Fitting an antibody to a bacterial Imm33-like domain

How can an antibody cover a surface where greasy side chains and prolines lie among charged and polar groups? It has to shield the former from water without leaving the latter short of partners. Here that surface belongs to a bacterial Imm33-like domain-containing protein, and the binder is an antibody Fv.

Target sequence: MEKQEDVCSRFGAVAEPPALGAKLGIALATIGELPINGLRVRLDEACGWFIWGGGEASTDPDFYQPLHVAHVAEFLPSVEPYLSLPPGYRFQIAGGHEDVWFDPALLAEK

Starting design: VH: QVQLQQSGPRLVRPSQTLSLTCAISGDSISTEFDGWSWIRQSPSRGLEWLGRTGRVLRWGNKYAVSVESRITVNPDTSRNQFTLQLNSVTPEDTALYYCAREEYLENGSYLVDYWGQGTLVTVSS VL: QSALTQPASVSGSPGQSITISCTGTSSFNLDNKIVHWYQQHPDKAPKVLLYEDSERPSGVSSRFSGSKSGNTASLTISGLQAEDQADYHCQSTSSNNNLVFGGGTKLTVL

Modelled complex:
């Protein structure tokens, strides 16, 4: 599994590891669907990750569940290398496909 | 040690809005994606979960169907507290109201691990 | 009507064992769901008694035990004591992440 520092380096990003004990939002019912999507917003005292499988994220308020970042490997190990990408970054992965990009609109979100 | 301290009026007239506040100590509402919720208790219905606050735009509030048209739960991160507003109350909304913290156990269940002291709210003319 | 059915009341004498049931209804099936139990003394908020069907938090006596089979969860109190006189509530979580409570059971120690 690629290290978080190496992923950040490959995409020219300054690593921003989530705080110890941080939680992220993950749509557990979508695990198994492809592609795997992640995006990170800037929050004052939370890591800001939202992760789901498949197409567009649902707007249902129960779409995401909280998950300790430290437990991601138990549920979706393939996203773990991306979790130090700083707020503003998105990823989409599926098998051999990898897309990582900066979306400045995420930095205006609360 | 997490503690939840409730405040708000104890008497509300029918058709008005019930408003309660829950102040949090020993934890921060803004540091984790914890569940911060309201639960009420009455002799006729027992414990009834009303809803939990979301913290950010992408993760909105979740409400029980029975009250979803009338309820709002809002975080106030600057004061480390969250509120309940229940509109258009009737005498059937008379109950003992608790604020609570929920922990998602990562196994499909939420546990209510901390409760406020309770506020008895009477809805009466 | 509660989504989970509990007996309205149960009684026992000191030293006896009693069992409080929590059964799914047509609106909520407990099969493959996790159940938590709360103890509530008069004029007090509930507190966690058992979680994940049978786990005891620190400070809860081994006289309290839990089990679950199919659509029914059970709380058993052995060696009944006067201080066990309280209300007992079961709780589960729906597939859309709502909390679901039983109607509550008043335990009287005679």
């Amino acid at each position: 599994m690629e290290k978080q520092e190496d992923v950040c380096s490959r995409f020219g990003a300054v690593a921003e590891p989530p705080a110890l004990g941080a939680k992220l939002g993950i749509a557990l019912a979508t695990i198994g669907e492809l592609p795997i999507n992640g995006l990170r917003v800037r929050l004052d005292e939370a890591c800001g990750w939202f992760i789901w499988g498949g197409g567009e994220a649902s707007t249902d308020p129960d779409f995401y569940q909280p998950l300790h970042v430290a437990h991601v490997a138990e549920f979706l190990p393939s996203v773990e290398p991306y979790l130090s990408l700083p707020p503003g970054y998105r990823f989409q992965i599926a098998g051999g496909h990898e897309d990582v990009w900066f979306d400045p609109a995420l930095l205006a979100e609360k | 040690q997490v503690q939840l301290q409730q405040s708000g009026p104890r008497l509300v007239r029918p058709s008005q809005t019930l408003s309660l506040t829950c102040a949090i100590s020993g934890d921060s509402i803004s540091t984790e994606f914890d569940g911060w919720s309201w639960i009420r208790q009455s002799p006729s219905r027992g414990l009834e979960w009303l809803g939990r606050t979301g913290r950010v735009l992408r993760w909105g509030n979740k409400y029980a169907v029975s009250v979803e048209s009338r309820i709002t739960v809002n975080p106030d991160t600057s004061r480390n507290q969250f509120t309940l507003q229940l509109n258009s109350v009737t005498p059937e909304d008379t109950a003992l109201y608790y604020c609570a913290r929920e922990e998602y156990l990562e196994n499909g269940s939420y546990l209510v691990d901390y409760w406020g002291q309770g506020t008895l709210v009477t809805v009466s003319s | 009507q509660s989504a989970l059915t509990q007996p309205a009341s149960v009684s026992g004498s000191p030293g006896q064992s009693i069992t409080i049931s929590c059964t799914g209804t047509s609106s909520f099936n407990l099969d493959n769901k996790i159940v938590h139990w709360y103890q509530q003394h008069p004029d007090k908020a509930p507190k966690v008694l058992l979680y994940e069907d049978s786990e005891r938090p620190s400070g809860v006596s081994s006289r309290f035990s839990g089990s679950k089979s199919g659509n029914t969860a059970s709380l058993t109190i052995s060696g009944l004591q006067a201080e066990d006189q309280a209300d007992y509530h079961c709780q589960s979580t729906s597939s859309n992440n709502n909390l679901v409570f039983g109607g509550g059971t008043k335990l009287t120690v005679l």

All structures are modelled, and every binding outcome is predicted from them rather than measured. Binder residues carry HC or LC for heavy or light chain, and unprefixed residues are the target's. Numbering runs sequentially along each chain. Each variant is made from and compared with the baseline, the best design so far.

What does HC G54→F do, given that this CDR-H2 glycine has no stable target contact?

Result: Predicted affinity is much higher, and this variant becomes the baseline. The ring rests against P61 and the binder shifts, bringing HC E32 against L43 and F50 and HC V56 against Y64, while contacts with E45 are lost. Replacing flexible glycine may matter through loop shape as well as direct contact.

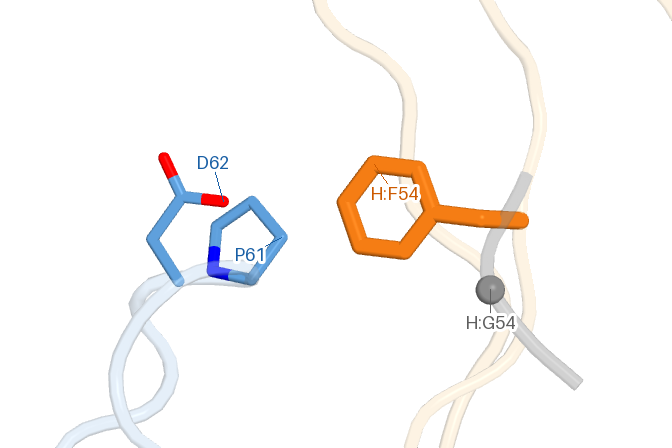
HC G54→F near P61 and D62, with the old side chain gray, the new one orange and target residues blue. Each close-up shows one of several predicted models, with close polar atoms joined by dashes; the text counts only contacts that most of the models share.

HC V56 in CDR-H2 touches Y64, while HC Y104 in CDR-H3 lies against Q65 and P66 and makes a backbone hydrogen bond to K23. How does HC V56→L + HC Y104→V fare?

Result: Computed binding goes down sharply. Leucine only grazes F50, P61 and Y64, and valine keeps K23 and P66 but loses Q65. Looser packing at either position could be responsible.

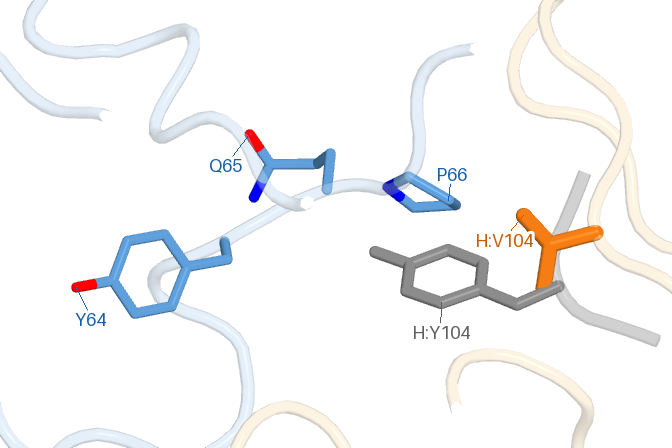
HC Y104→V beside Y64, Q65 and P66.

What follows from LC D53→N, which removes a CDR-L2 charge that has no steady target partner?

Result: Predicted affinity is essentially unchanged, and the baseline stays. Asparagine finds no partner either, probably because the position is too far from the target.

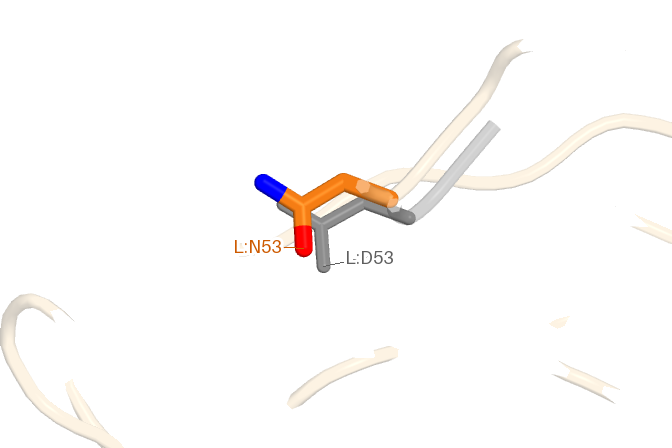
LC D53→N, with no target residue close enough to draw.

HC E106 in CDR-H3 touches L67 and H68 and hydrogen-bonds to H68 and H71, while HC V56 meets Y64. What about HC V56→I + HC E106→D?

Result: Computed binding holds about level, so neither replacement is kept. Isoleucine still meets Y64, and the shorter aspartate retains the hydrogen bonds but loses L67. The replacements could be neutral or could offset each other.

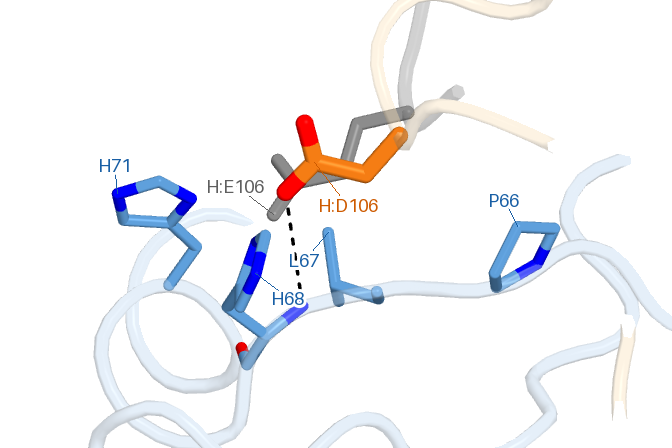
HC E106→D with P66, L67, H68 and H71.

In CDR-H2, HC F54 rests on P61 and HC R55 brushes K110. What happens with HC F54→Q + HC R55→Y?

Result: Little change in binding is predicted, and the baseline stands. Glutamine loses P61, tyrosine still brushes K110, and HC F33 trades K23 for Q65. The ring's contact with P61 may therefore be dispensable, although the paired replacement clouds that inference.

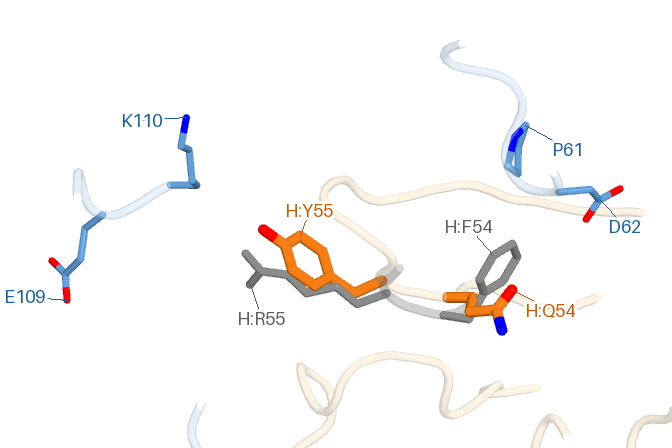
HC F54→Q + HC R55→Y with P61, D62, E109 and K110.

LC S95 in CDR-L3 makes no lasting target contact. What is the effect of LC S95→D?

Result: Predicted affinity stays about the same, and serine is retained. The added charge also touches nothing, and likely faces solvent.

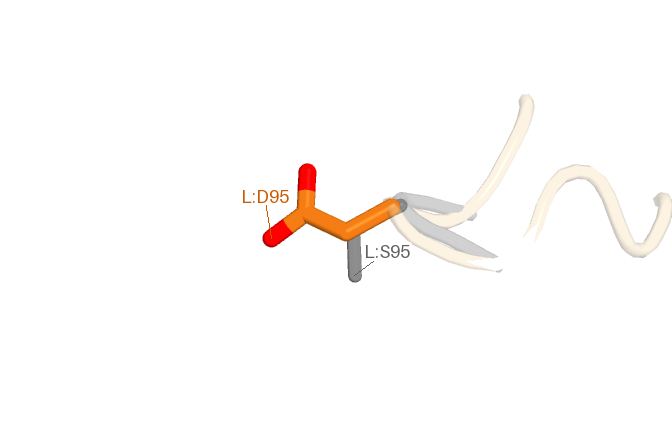
LC S95→D, with no target residue within drawing range.

HC I29 in CDR-H1 has no stable target contact, and HC V56 sits against Y64. How does HC I29→V + HC V56→I compare?

Result: The pair is predicted to improve binding and becomes the baseline. HC V29 stays off the target and HC I56 still meets Y64, so the contacts do not explain the gain. A snugger fit or subtle loop adjustment is possible, but neither replacement can be credited alone.

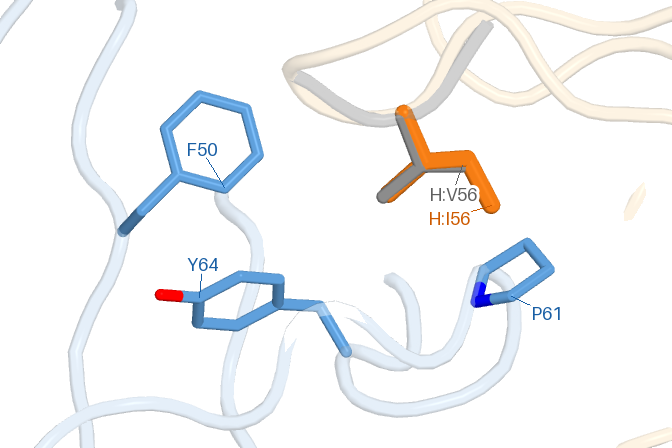
HC V56→I among F50, P61 and Y64.

HC F33 in CDR-H1 nestles against K23, L24, G25 and P66. What does HC F33→Q do?

Result: Predicted affinity is far lower. Glutamine keeps only K23, and new hydrogen bonds from the loop to E45 evidently do not compensate. A flexible amide probably cannot cover this patch as a flat, nonpolar ring does.

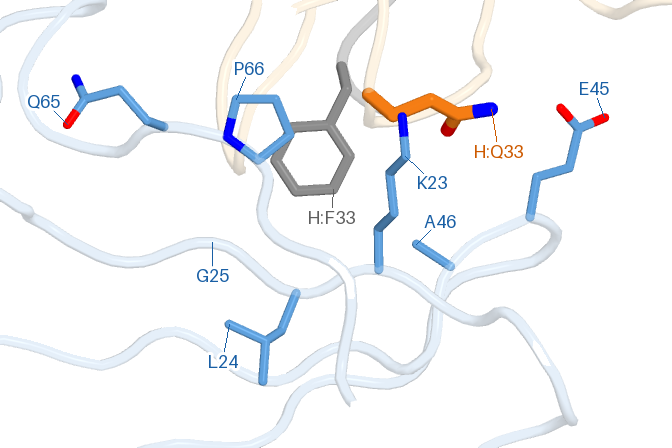
HC F33→Q with target residues including K23, L24, G25 and P66.

HC R55 now lies against K110, placing positive charges close together. How does HC R55→Y fare alone?

Result: Computed binding goes down. Tyrosine keeps the K110 contact without the repulsion, so local contacts do not explain the decline. Elsewhere, LC N97 loses its packing against D62. The earlier neutral pairing with HC F54→Q suggests that the effect depends on surrounding residues.

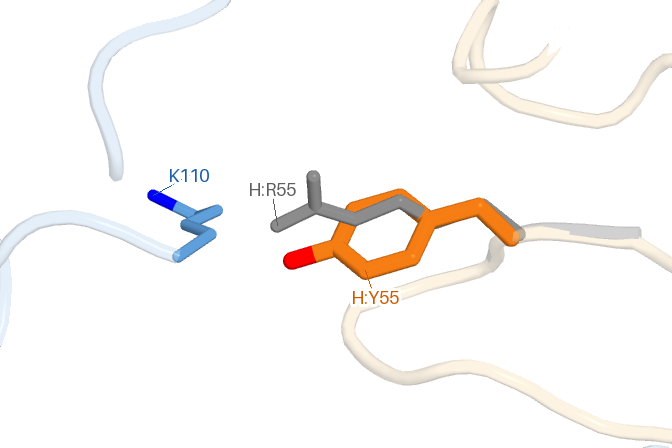
HC R55→Y next to K110.

What happens with HC Y104→W, where tyrosine covers Q65 and P66 and its backbone bonds to K23?

Result: This replacement is predicted to impair binding severely. Tryptophan still covers Q65 and P66, but the K23 hydrogen bond disappears, as does that between LC N97 and D62. The larger ring may be too bulky to sit comfortably.

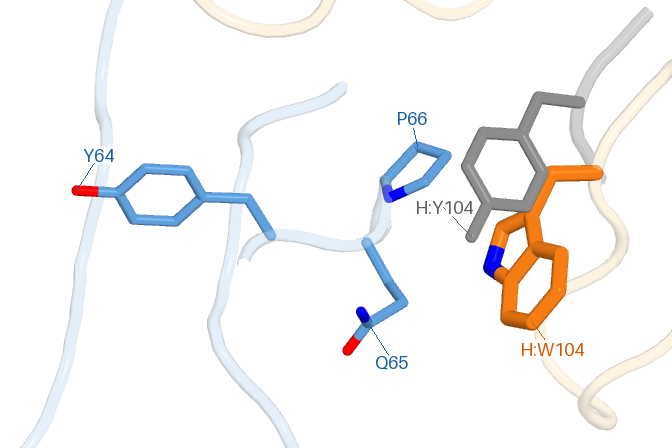
HC Y104→W beside Y64, Q65 and P66.

HC E32 in CDR-H1 leans on L43, A46 and F50. What follows from HC E32→H?

Result: Computed binding goes down steeply. Histidine makes no steady target contact, and neighboring interactions rearrange, with HC D34 gaining a salt bridge to K23 and HC F33 losing G25. Glutamate's slender carbon stem may fit these nonpolar residues where a rigid ring cannot.

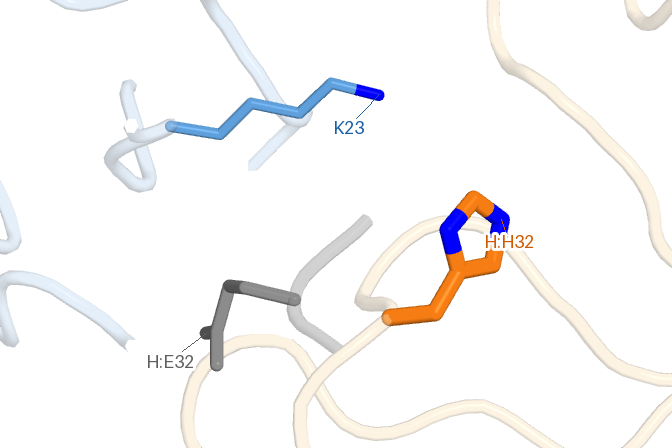
HC E32→H near K23, with the old binder laid onto the new pose.

How does HC Y104→F compare, removing the hydroxyl from the residue that contacts K23, Q65 and P66?

Result: Predicted affinity is about equal, and the baseline keeps tyrosine. Phenylalanine covers Q65 and P66 but lacks the K23 backbone bond. Both hydroxyl and bond thus seem dispensable, pointing to bulk as tryptophan's likelier problem.

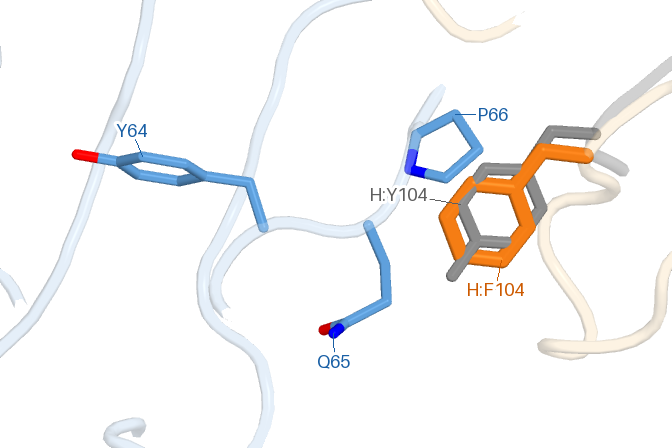
HC Y104→F alongside Y64, Q65 and P66.

HC I56 touches Y64. What does HC I56→L do by moving the side chain's branch point?

Result: A much lower affinity is predicted. Leucine still touches Y64, but HC E32 loses F50, and contacts with K23 and D62 also slip. Valine and isoleucine both branch next to the backbone, which may hold the loop in a favorable shape. Leucine could also have contributed to the earlier drop with HC Y104→V.

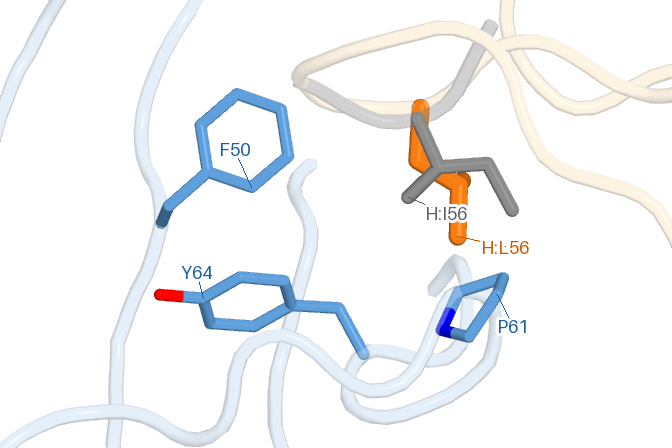
HC I56→L among F50, P61 and Y64.

HC E106 lies against L67 and H71 and hydrogen-bonds to H68 and H71. What is the effect of HC E106→D alone?

Result: It is predicted to impair binding. The hydrogen bonds survive but the packing is lost, suggesting that glutamate's extra carbon is useful. HC V56→I may have masked this cost when the two came together.

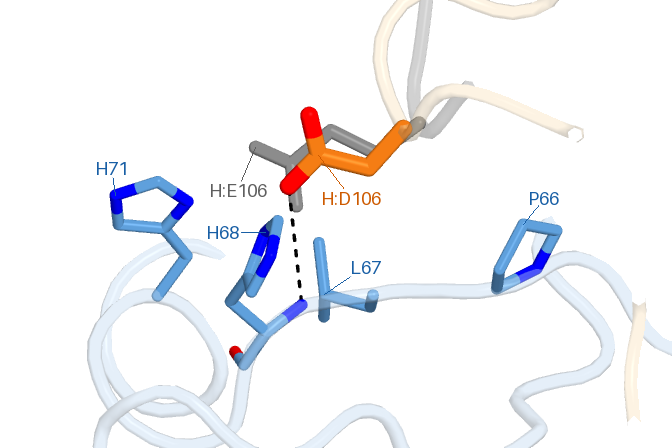
HC E106→D near P66, L67, H68 and H71.

What comes of HC F33→G, at the position that meets K23, L24, G25 and P66?

Result: Computed binding goes far down. Glycine only skims P66, and HC E103 loses its salt bridge to K23. Removing the ring likely leaves a gap that unsettles its neighbors.

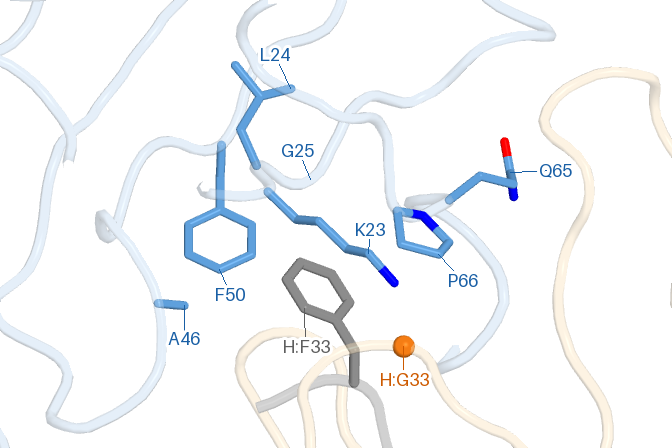
HC F33→G with surrounding residues including K23, L24, G25 and P66.

And what of HC F33→R, which offers that same patch a long, charged side chain?

Result: Predicted affinity is much lower. The binder cannot be placed reliably, so no new contacts can be described. A positive charge plausibly suits neither the nonpolar patch nor nearby K23.

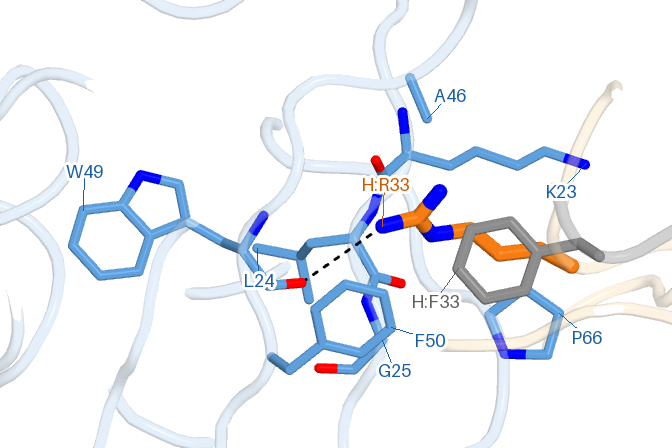
HC F33→R with target residues including K23, L24, F50 and P66.

LC N97 in CDR-L3 touches and hydrogen-bonds to D62. How does LC N97→R fare?

Result: Computed binding hardly moves, and the baseline is retained. Arginine forms a salt bridge with D62, but the cost of stripping water from the charges may cancel the benefit.

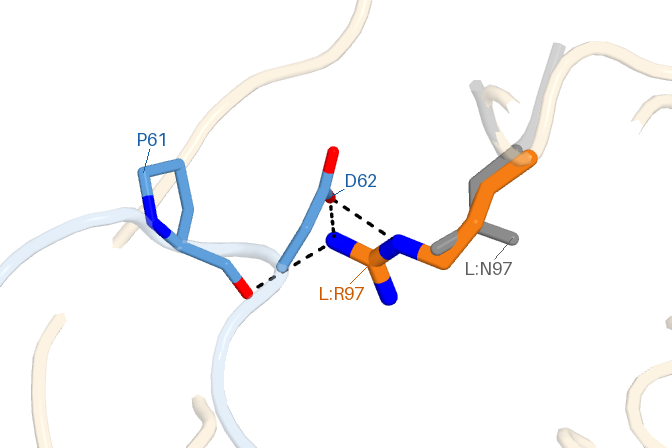
LC N97→R beside P61 and D62.

The best design overall carries HC I29→V + HC G54→F + HC V56→I. Its predicted affinity is much higher than the starting design's, and its interface is modelled with confidence.

Final design: VH: QVQLQQSGPRLVRPSQTLSLTCAISGDSVSTEFDGWSWIRQSPSRGLEWLGRTFRILRWGNKYAVSVESRITVNPDTSRNQFTLQLNSVTPEDTALYYCAREEYLENGSYLVDYWGQGTLVTVSS VL: QSALTQPASVSGSPGQSITISCTGTSSFNLDNKIVHWYQQHPDKAPKVLLYEDSERPSGVSSRFSGSKSGNTASLTISGLQAEDQADYHCQSTSSNNNLVFGGGTKLTVL

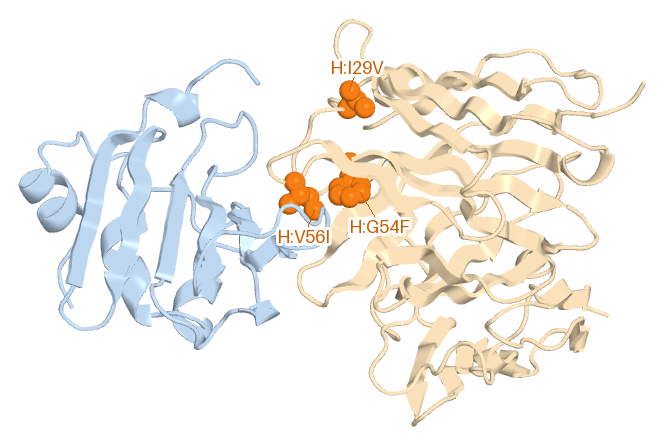
The final complex, with the target pale blue, the binder pale orange and side chains that differ from the start as orange spheres.

What does this target want from a binder? The predictions favor phenylalanine at HC 33 against K23, L24, G25 and P66, and tyrosine or phenylalanine at HC 104 over Q65 and P66. They favor glutamate at HC 32 along L43, A46 and F50, and at HC 106, where it combines packing with hydrogen bonds to H68 and H71. In CDR-H2 they prefer phenylalanine to glycine at HC 54, though the ring may not be essential, and isoleucine at HC 56 against Y64, accompanied by valine at HC 29. HC L57 adds nonpolar contact, and salt bridges join HC K62 to D62 and HC E103 to K23, although no variant tests these positions.

The predictions argue against glutamine, glycine or arginine at HC 33, histidine at HC 32, leucine at HC 56 and tryptophan at HC 104. Less strongly, they disfavor tyrosine at HC 55 or aspartate at HC 106 as lone replacements. The light-chain charge changes make little difference, so computed binding here appears to depend chiefly on the shape and fit of the heavy-chain loops.